# Side-chain changes in a nanobody against 8-oxo-dGTP diphosphatase

The surface that the nanobody covers on 8-oxo-dGTP diphosphatase from Paenibacillus sp. BC26 consists of largely hydrophobic strands bordered by loops that carry charged and aromatic residues. All structures and binding effects described here come from computation, not measurement.

Target sequence: MERTSDATGCTIFDEFGRILLVHHTYGKKKWAIPGGVVESGESSWEAAVRECREEIKIEVTDLSLSGVYFLSHRDAYVFIFRANEFSGIPTPDGKEINEYAILI

Starting nanobody (VHH, 124 residues): DVQLVESGGGLVQPGGSLRLSCAYSGSIFLVFRADWYRQAPGKERELVAGILTGYNKVADSTNYADSVKGRFTISRDSAKNTVYLQMNSLKPEDTAVYYCNANVLSALEIYNYWGQGTQVTVSS

Structure prediction before any mutation:
């Protein structure tokens, strides 16, 4: 079996300490932090920024690494970043993120 | 795989105290919210206390059911992956099975988990 690609995601907190989550309409259909697969030719850092822009129109301008985890069953790493600075208004891709814990 | 395990229940006299613990194990990246619920025989499960983890220099936010305010305190110890419920001035009506429930980040997704429960009995 070929290796699965590494994944990356970004935690984004508002001024009240509430985390931004997105709800995927594809795949597992679960609430998640913005993120996805690291693509060929990009770092996990670059992928995290790209995913935030693509999924919710948030431009992350400063981030730090929160953790790196190995998923043995997938033979792949997951990189979790924290957005220290960002701009934009979360604009989900045609999907309502209406759970109170999601944006508060 | 994530697992929540409650402990600290038991038999106690009215006016007594107990400290419940909810320990998390498994692949947990962050815990965003943890709650204590309770269920007495023949009754619906009810929220007792909750704690929302604060980030960005924001303090944790807690909430309590009116029936336990001033007597119970929820707290957490992130180093031990544990949430506590300090229960003081216990009354017979506090008798119930107590459950912890948590929203955690594992990989990129949020999951909700329940513990199996711990019995608290307040009786003379």
């Amino acid at each position: 079996m070929e290796r699965t690609s590494d994944a990356t995601g970004c935690t984004i907190f508002d001024e009240f300490g509430r985390i931004l989550l997105v709800h995927h309409t594809y795949g597992k259909k679960k609430w998640a932090i913005p993120g996805g697969v690291v693509e060929s030719g990009e770092s996990s850092w670059e992928a995290a920024v790209r995913e935030c822009r693509e999924e919710i129109k948030i431009e992350v301008t400063d981030l730090s690494l929160s953790g790196v985890y190995f998923l043995s069953h997938r033979d792949a790493y997951v990189f979790i970043f924290r957005a220290n600075e960002f701009s934009g208004i979360p604009t989900p891709d045609g999907k309502e993120i209406n759970e109170y814990a999601i944006l508060i | 795989d994530v697992q929540l395990v409650e402990s600290g229940g038991g038999l106690v006299q009215p006016g007594g105290s107990l400290r419940l613990s909810c320990a998390y194990s498994g692949s947990i990246f962050l815990v965003f919210r943890a709650d204590w619920y309770r269920q007495a025989p023949g009754k619906e499960r009810e929220l007792v206390a909750g704690i929302l983890t604060g980030y960005n220099k924001v303090a944790d936010s807690t909430n309590y059911a009116d029936s336990v305010k001033g007597r119970f305190t929820i707290s957490r110890d992130s180093a031990k992956n544990t949430v506590y419920l300090q229960m003081n001035s216990l009354k017979p009506e506090d008798t119930a099975v107590y459950y912890c429930n948590a929203n955690v980040l594992s990989a990129l997704e949020i999951y909700n988990y329940w513990g199996q429960g711990t019995q608290v009995t307040v009786s003379s």

Residues are numbered sequentially along each chain, without an antibody numbering scheme. In the starting complex, the binder's CDR1 rests on target Ile19, Tyr69 and Ile80, and CDR2 meets target Phe13, Phe16 and Gly17. CDR3 forms backbone hydrogen bonds with target Trp31 and Ile33. Each variant is built on and compared with the current lead, which is initially the starting nanobody.

## CDR3 and the loop contacts around it

Under L108Y, predicted affinity for the target goes down. The binder's Leu108 lies against target Thr8, Ile33, Gly35 and Val78, and its backbone bonds to that of Ile33. The tyrosine variant cannot be placed with confidence, so its contacts are unknown. A rigid ring with a hydroxyl may be a poor match for a site that holds a branched aliphatic chain.

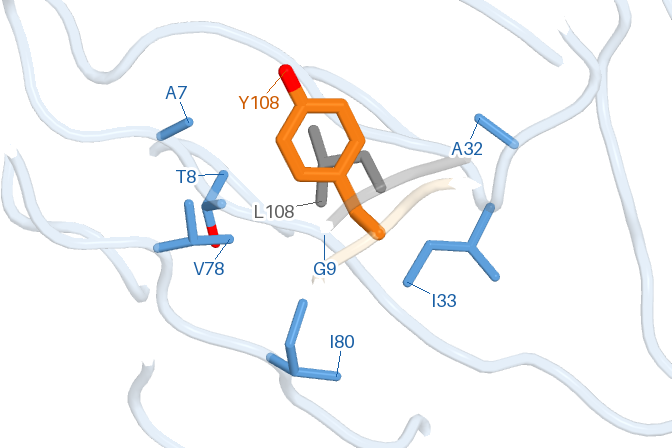
L108Y near target Thr8, Ile33 and Val78, with the old side chain in gray, the new one in orange and target residues in blue. Only one of the repeated predictions is pictured each time, with dashes for its possible hydrogen bonds; the description keeps to bonds found in a majority of the models.

As a result of L108F, some predicted affinity is lost, and the binding mode is again uncertain. Phenylalanine lacks the hydroxyl of tyrosine, so the size or shape of the ring is the likelier problem for both.

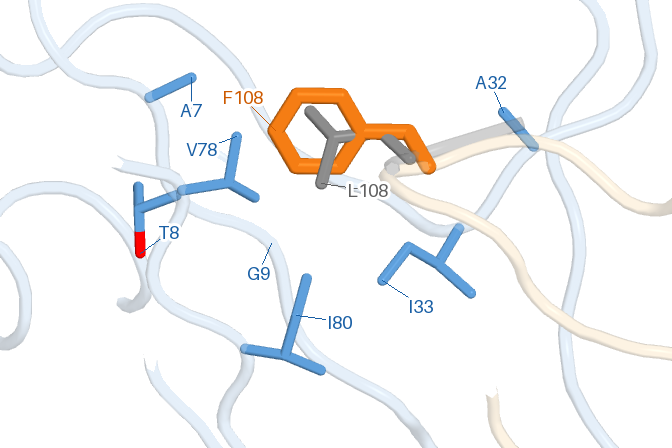
L108F with target Thr8, Ile33, Val78 and Ile80.

N56F renders the binder less potent in the prediction. In CDR2, Asn56 hydrogen-bonds to the backbone of target Phe13, whereas the phenylalanine lies against target Arg82. A bulky nonpolar ring may be ill suited to this polar spot.

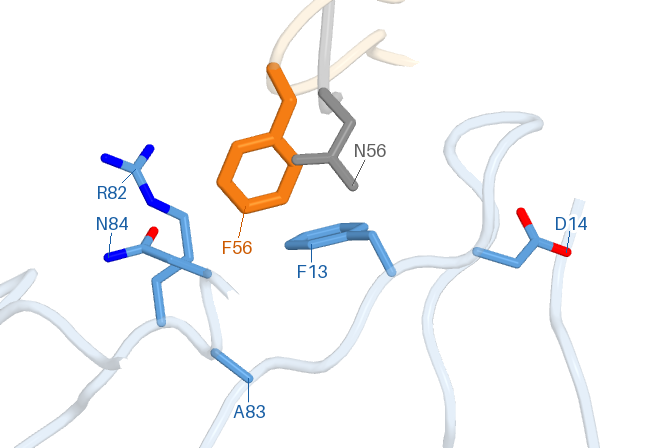
N56F beside target Phe13, Asp14 and Arg82.

By the model's reckoning, the Y111N variant binds about as well as the current lead. The CDR3 tyrosine rests against target Lys30, and asparagine accepts a hydrogen bond from the same lysine. One kind of contact appears to substitute for the other. The change is not carried forward.

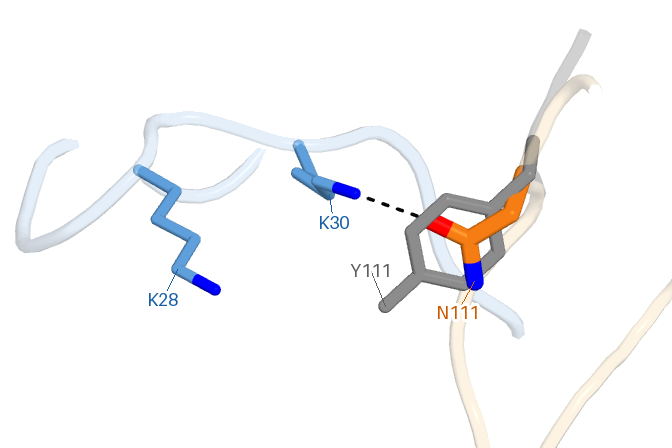
Y111N with target Lys28 and Lys30.

## The hydrophobic patches and their charged border

What F32M does to predicted binding is essentially nothing. The binder's Phe32, in CDR1, sits on target Ile19, while methionine only grazes Ile19 and Leu21. The aromatic ring therefore seems dispensable, although a flexible chain offers no advantage, and the lead stands.

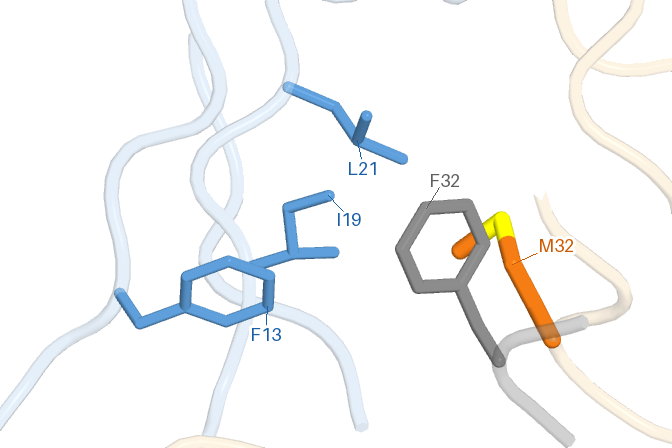
F32M near target Phe13, Ile19 and Leu21.

Under L108N, computed affinity falls sharply. No reliable arrangement of the complex emerges to compare with leucine's packing on target Ile33 and Val78. Asparagine is close to leucine in size but polar, which suggests that this site needs hydrophobic character as well as a suitable shape.

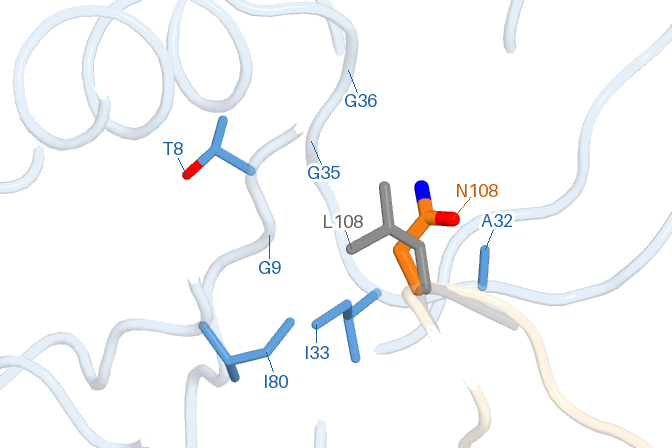
L108N with target Thr8, Ile33 and Gly35.

With F32V, affinity toward the target is predicted to be lost in part. Valine touches target Phe13 instead of Ile19, and the whole binder shifts. Its Leu52 now meets Phe13 and its Asn56 bonds to the backbone of target Leu65, while Tyr55 leaves Phe13 and Leu108 leaves Val78. Valine may be too short to reach Ile19 from the original position.

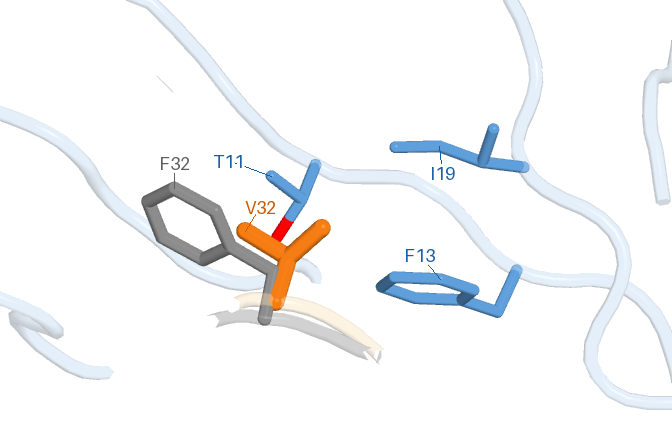
F32V near target Thr11, Phe13 and Ile19, with the old binder superimposed on the new pose.

F29A+E109R leaves the binder neither more nor less potent in the model. In CDR1, Phe29 covers target Tyr69 and Ile80, and alanine retains only Tyr69. In CDR3, arginine lies against target Lys30 as glutamate does, despite the reversed charge. Both changes may be tolerated, or their effects may cancel. Neither is kept.

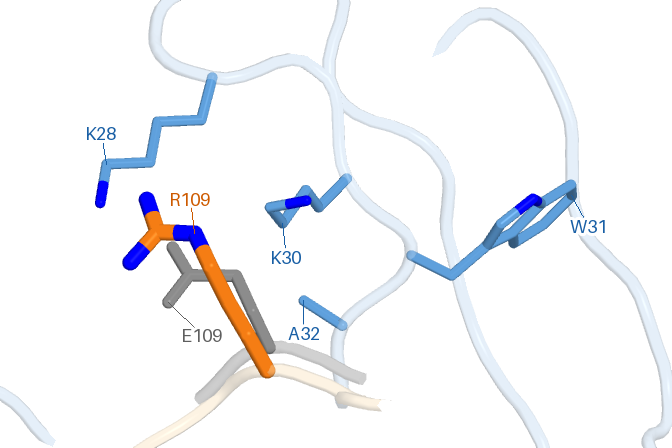
E109R with target Lys28, Lys30 and Trp31.

The model rates the Y55R+E109V variant a weaker binder than the current lead. The binder's Tyr55 and Glu109 rest on target Phe13 and Lys30, respectively, but their replacements cannot be located reliably. The variant removes an aromatic partner for Phe13 and an acid beside a lysine, and either could matter.

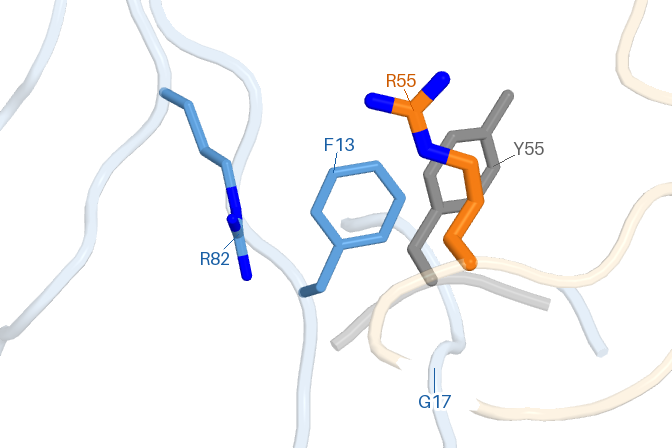
Y55R with target Phe13, Gly17 and Arg82.

## CDR1 and CDR2 at Tyr69 and the Phe13–Ile19 segment

The computed effect of F29V is to improve binding, and this variant becomes the current lead. Valine keeps phenylalanine's contacts with target Tyr69 and Ile80, including the one that alanine misses. Elsewhere, the binder's Asn56 now also rests against target Phe13. A compact branched side chain may fill this hydrophobic patch while letting the neighboring loops settle more closely.

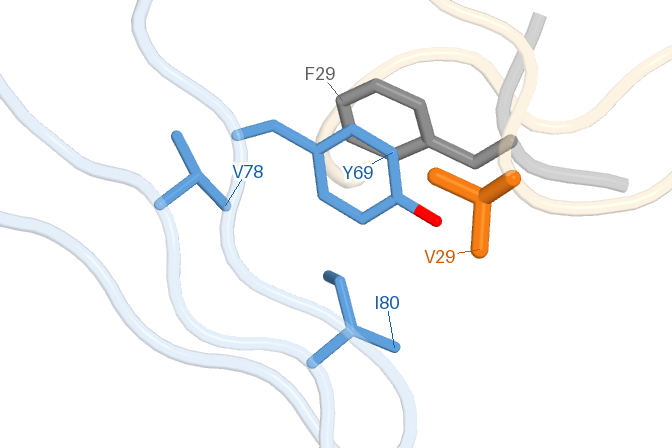
F29V with target Tyr69, Val78 and Ile80.

Under F32I+G54K, predicted affinity rises greatly, and both changes are carried forward. Isoleucine, slightly longer than valine, stays on target Ile19. Gly54 in CDR2 has no stable contact, whereas the lysine lies along target Gly17 and Arg18, presumably through its hydrocarbon stem, since its charge does not complement arginine.

The binder's Tyr55 also comes to rest on Gly17 and forms a backbone hydrogen bond with it. Its Ala107 reaches target Val78, while Asn56 gives up its packing on Phe13. Closer seating of CDR2 could explain the gain, but the credit cannot be divided between the two changes.

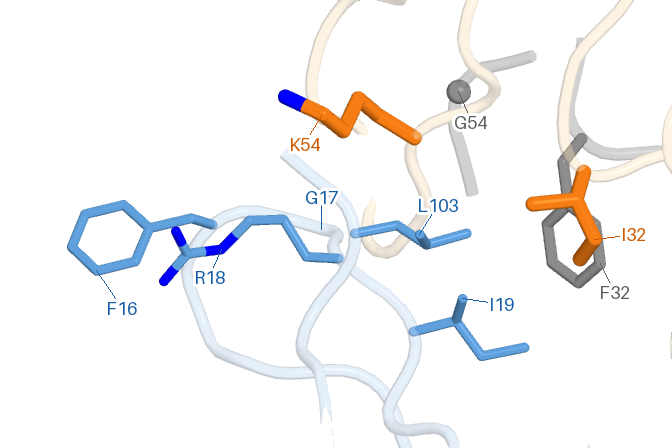
F32I+G54K with target Phe16, Gly17, Arg18 and Ile19.

As a result of V58T, much of the predicted affinity is lost. The CDR2 valine lies against target Phe16 and Gly17, whereas threonine merely brushes Glu15 and Phe16. The binder's Tyr55 no longer rests on Gly17, and its Asn56 loses a hydrogen bond to target Arg82. Threonine has nearly the shape of valine, with a hydroxyl in place of a methyl, so a nonpolar contact here probably helps hold CDR2 in position.

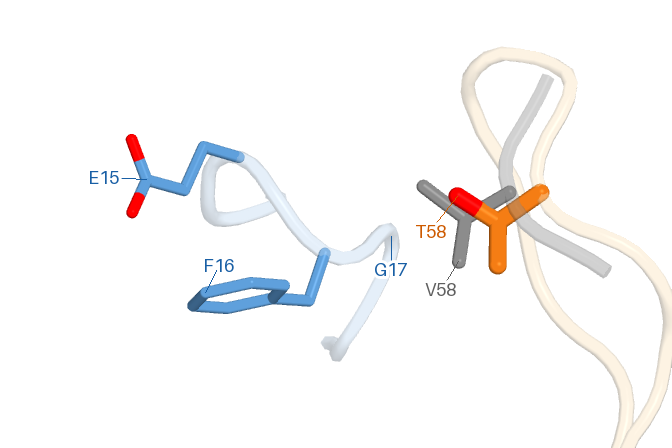
V58T beside target Glu15, Phe16 and Gly17.

S27T is predicted to make the binder more potent, and it joins the current lead. Ser27 in CDR1 only skims target Tyr69, while threonine, with its extra methyl, sits against it. The binder's Tyr55 also gains target Ile19, and its Glu109 meets target Lys28 and forms a salt bridge. These distant gains suggest a small adjustment across the interface in addition to better local packing.

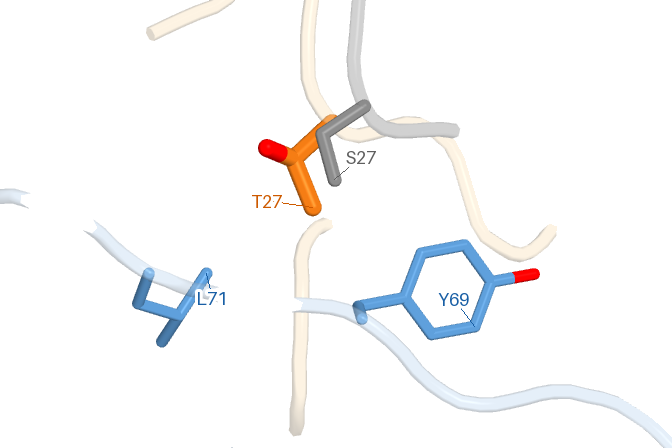
S27T with target Tyr69 and Leu71.

## The central strands and the interface rim

By the model's estimate, the V29F+A107G variant binds more weakly than the current lead. The restored phenylalanine touches target Tyr69 and Ile80, as valine does. In CDR3, Ala107 rests on target Leu71 and Val78, but glycine makes only marginal contact with Val78 and Ile80. The binder's Leu30 also leaves target Phe13, and Glu109 stops packing on Lys28. Loss of the alanine methyl may contribute, but the earlier preference for valine at position 29 could account for the result by itself.

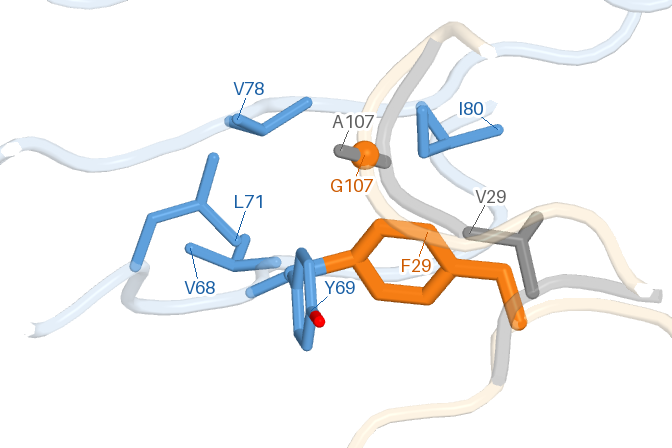
V29F+A107G with target Tyr69, Leu71, Val78 and Ile80.

What I32F+L108S does to modelled binding is reduce it severely. Phenylalanine remains on target Ile19. Serine preserves the backbone bond and packing with target Ile33 but loses Thr8, Gly35 and Val78. The binder's Tyr55 and Glu109 also cease to rest on Ile19 and Lys28, respectively. An underfilled, more polar site at position 108 would agree with the asparagine result, although the reversion at position 32 may share the cost.

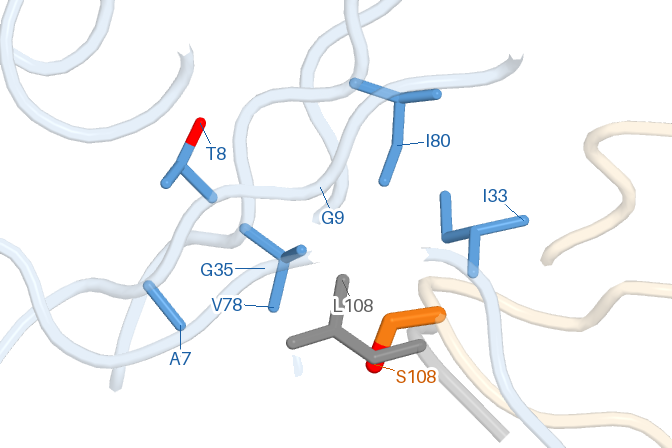
L108S with target Thr8, Ile33, Gly35 and Val78.

Under N56Q, predicted affinity holds steady, and the lead keeps asparagine. By this stage Asn56 hydrogen-bonds to target Arg82 and the backbone of Asp14, whereas the longer glutamine lies against Phe13. The binder's Leu30 loses Phe13 and its Ala107 loses Leu71. The contacts do not explain why these losses cost so little, but the hydrogen bonds appear replaceable. The earlier penalty for phenylalanine thus more plausibly reflects its bulk or nonpolar character.

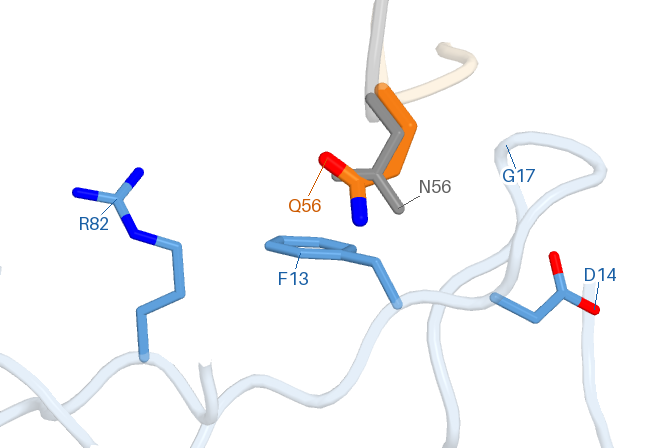
N56Q with target Phe13, Asp14 and Arg82.

With Y55R+Y111R, the computation shows a loss of affinity. The binder's Tyr55 spans target Phe13, Gly17, Arg18 and Ile19. Arginine retains the Phe13 contact and the backbone bond to Gly17, but gives up the other packing and lies close to target Arg82. At position 111, packing on target Lys30 gives way to a second pairing of positive charges. The binder's Ala107 also loses Leu71, and Glu109 loses its contact and salt bridge with Lys28. Repulsion and reduced packing are both plausible causes, and neither change is tested alone.

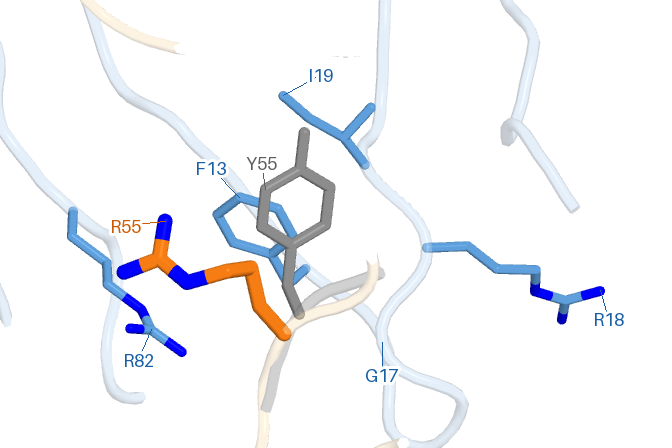
Y55R with target Phe13, Gly17, Arg18, Ile19 and Arg82.

## The overall lead and the preferences of the target

The best design carries S27T+F29V+F32I+G54K. It is predicted to bind far better than the starting nanobody, and its interface is modelled with confidence.

Final sequence: DVQLVESGGGLVQPGGSLRLSCAYSGTIVLVIRADWYRQAPGKERELVAGILTKYNKVADSTNYADSVKGRFTISRDSAKNTVYLQMNSLKPEDTAVYYCNANVLSALEIYNYWGQGTQVTVSS

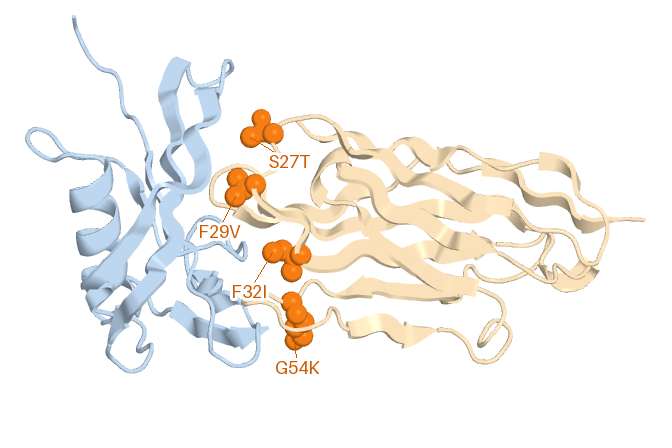
The final complex, with the target in pale blue, the binder in pale orange and the side chains that differ from the start as orange spheres.

The predictions favor a binder that pairs its CDR3 backbone with target Trp31 and Ile33 and holds leucine at position 108, against Thr8, Ile33, Gly35 and Val78. Binder Leu105, Ala107 and Ile110 supply the surrounding hydrophobic contacts, although none is varied on its own. In CDR1, compact branched side chains are preferred: threonine at 27 on target Tyr69, valine at 29 on Tyr69 and Ile80, and isoleucine at 32 on Ile19. The evidence for that isoleucine is shared with lysine at 54.

In CDR2, the predictions favor nonpolar valine at 58 against target Phe16 and Gly17, tyrosine at 55 spread from Phe13 to Ile19, and an amide side chain at 56. The lysine-bearing rim appears more permissive. Binder position 111 accepts tyrosine or asparagine, and Glu109 forms a salt bridge with target Lys28 that has not been shown to be essential.

The changes to avoid, on these predictions, are aromatic or polar residues at 108, a side chain as short as valine at 32, phenylalanine at 56 and threonine at 58. Arginine at 55 or 111, near target Arg82 or Lys30, is also suspect, although that evidence comes only from paired changes.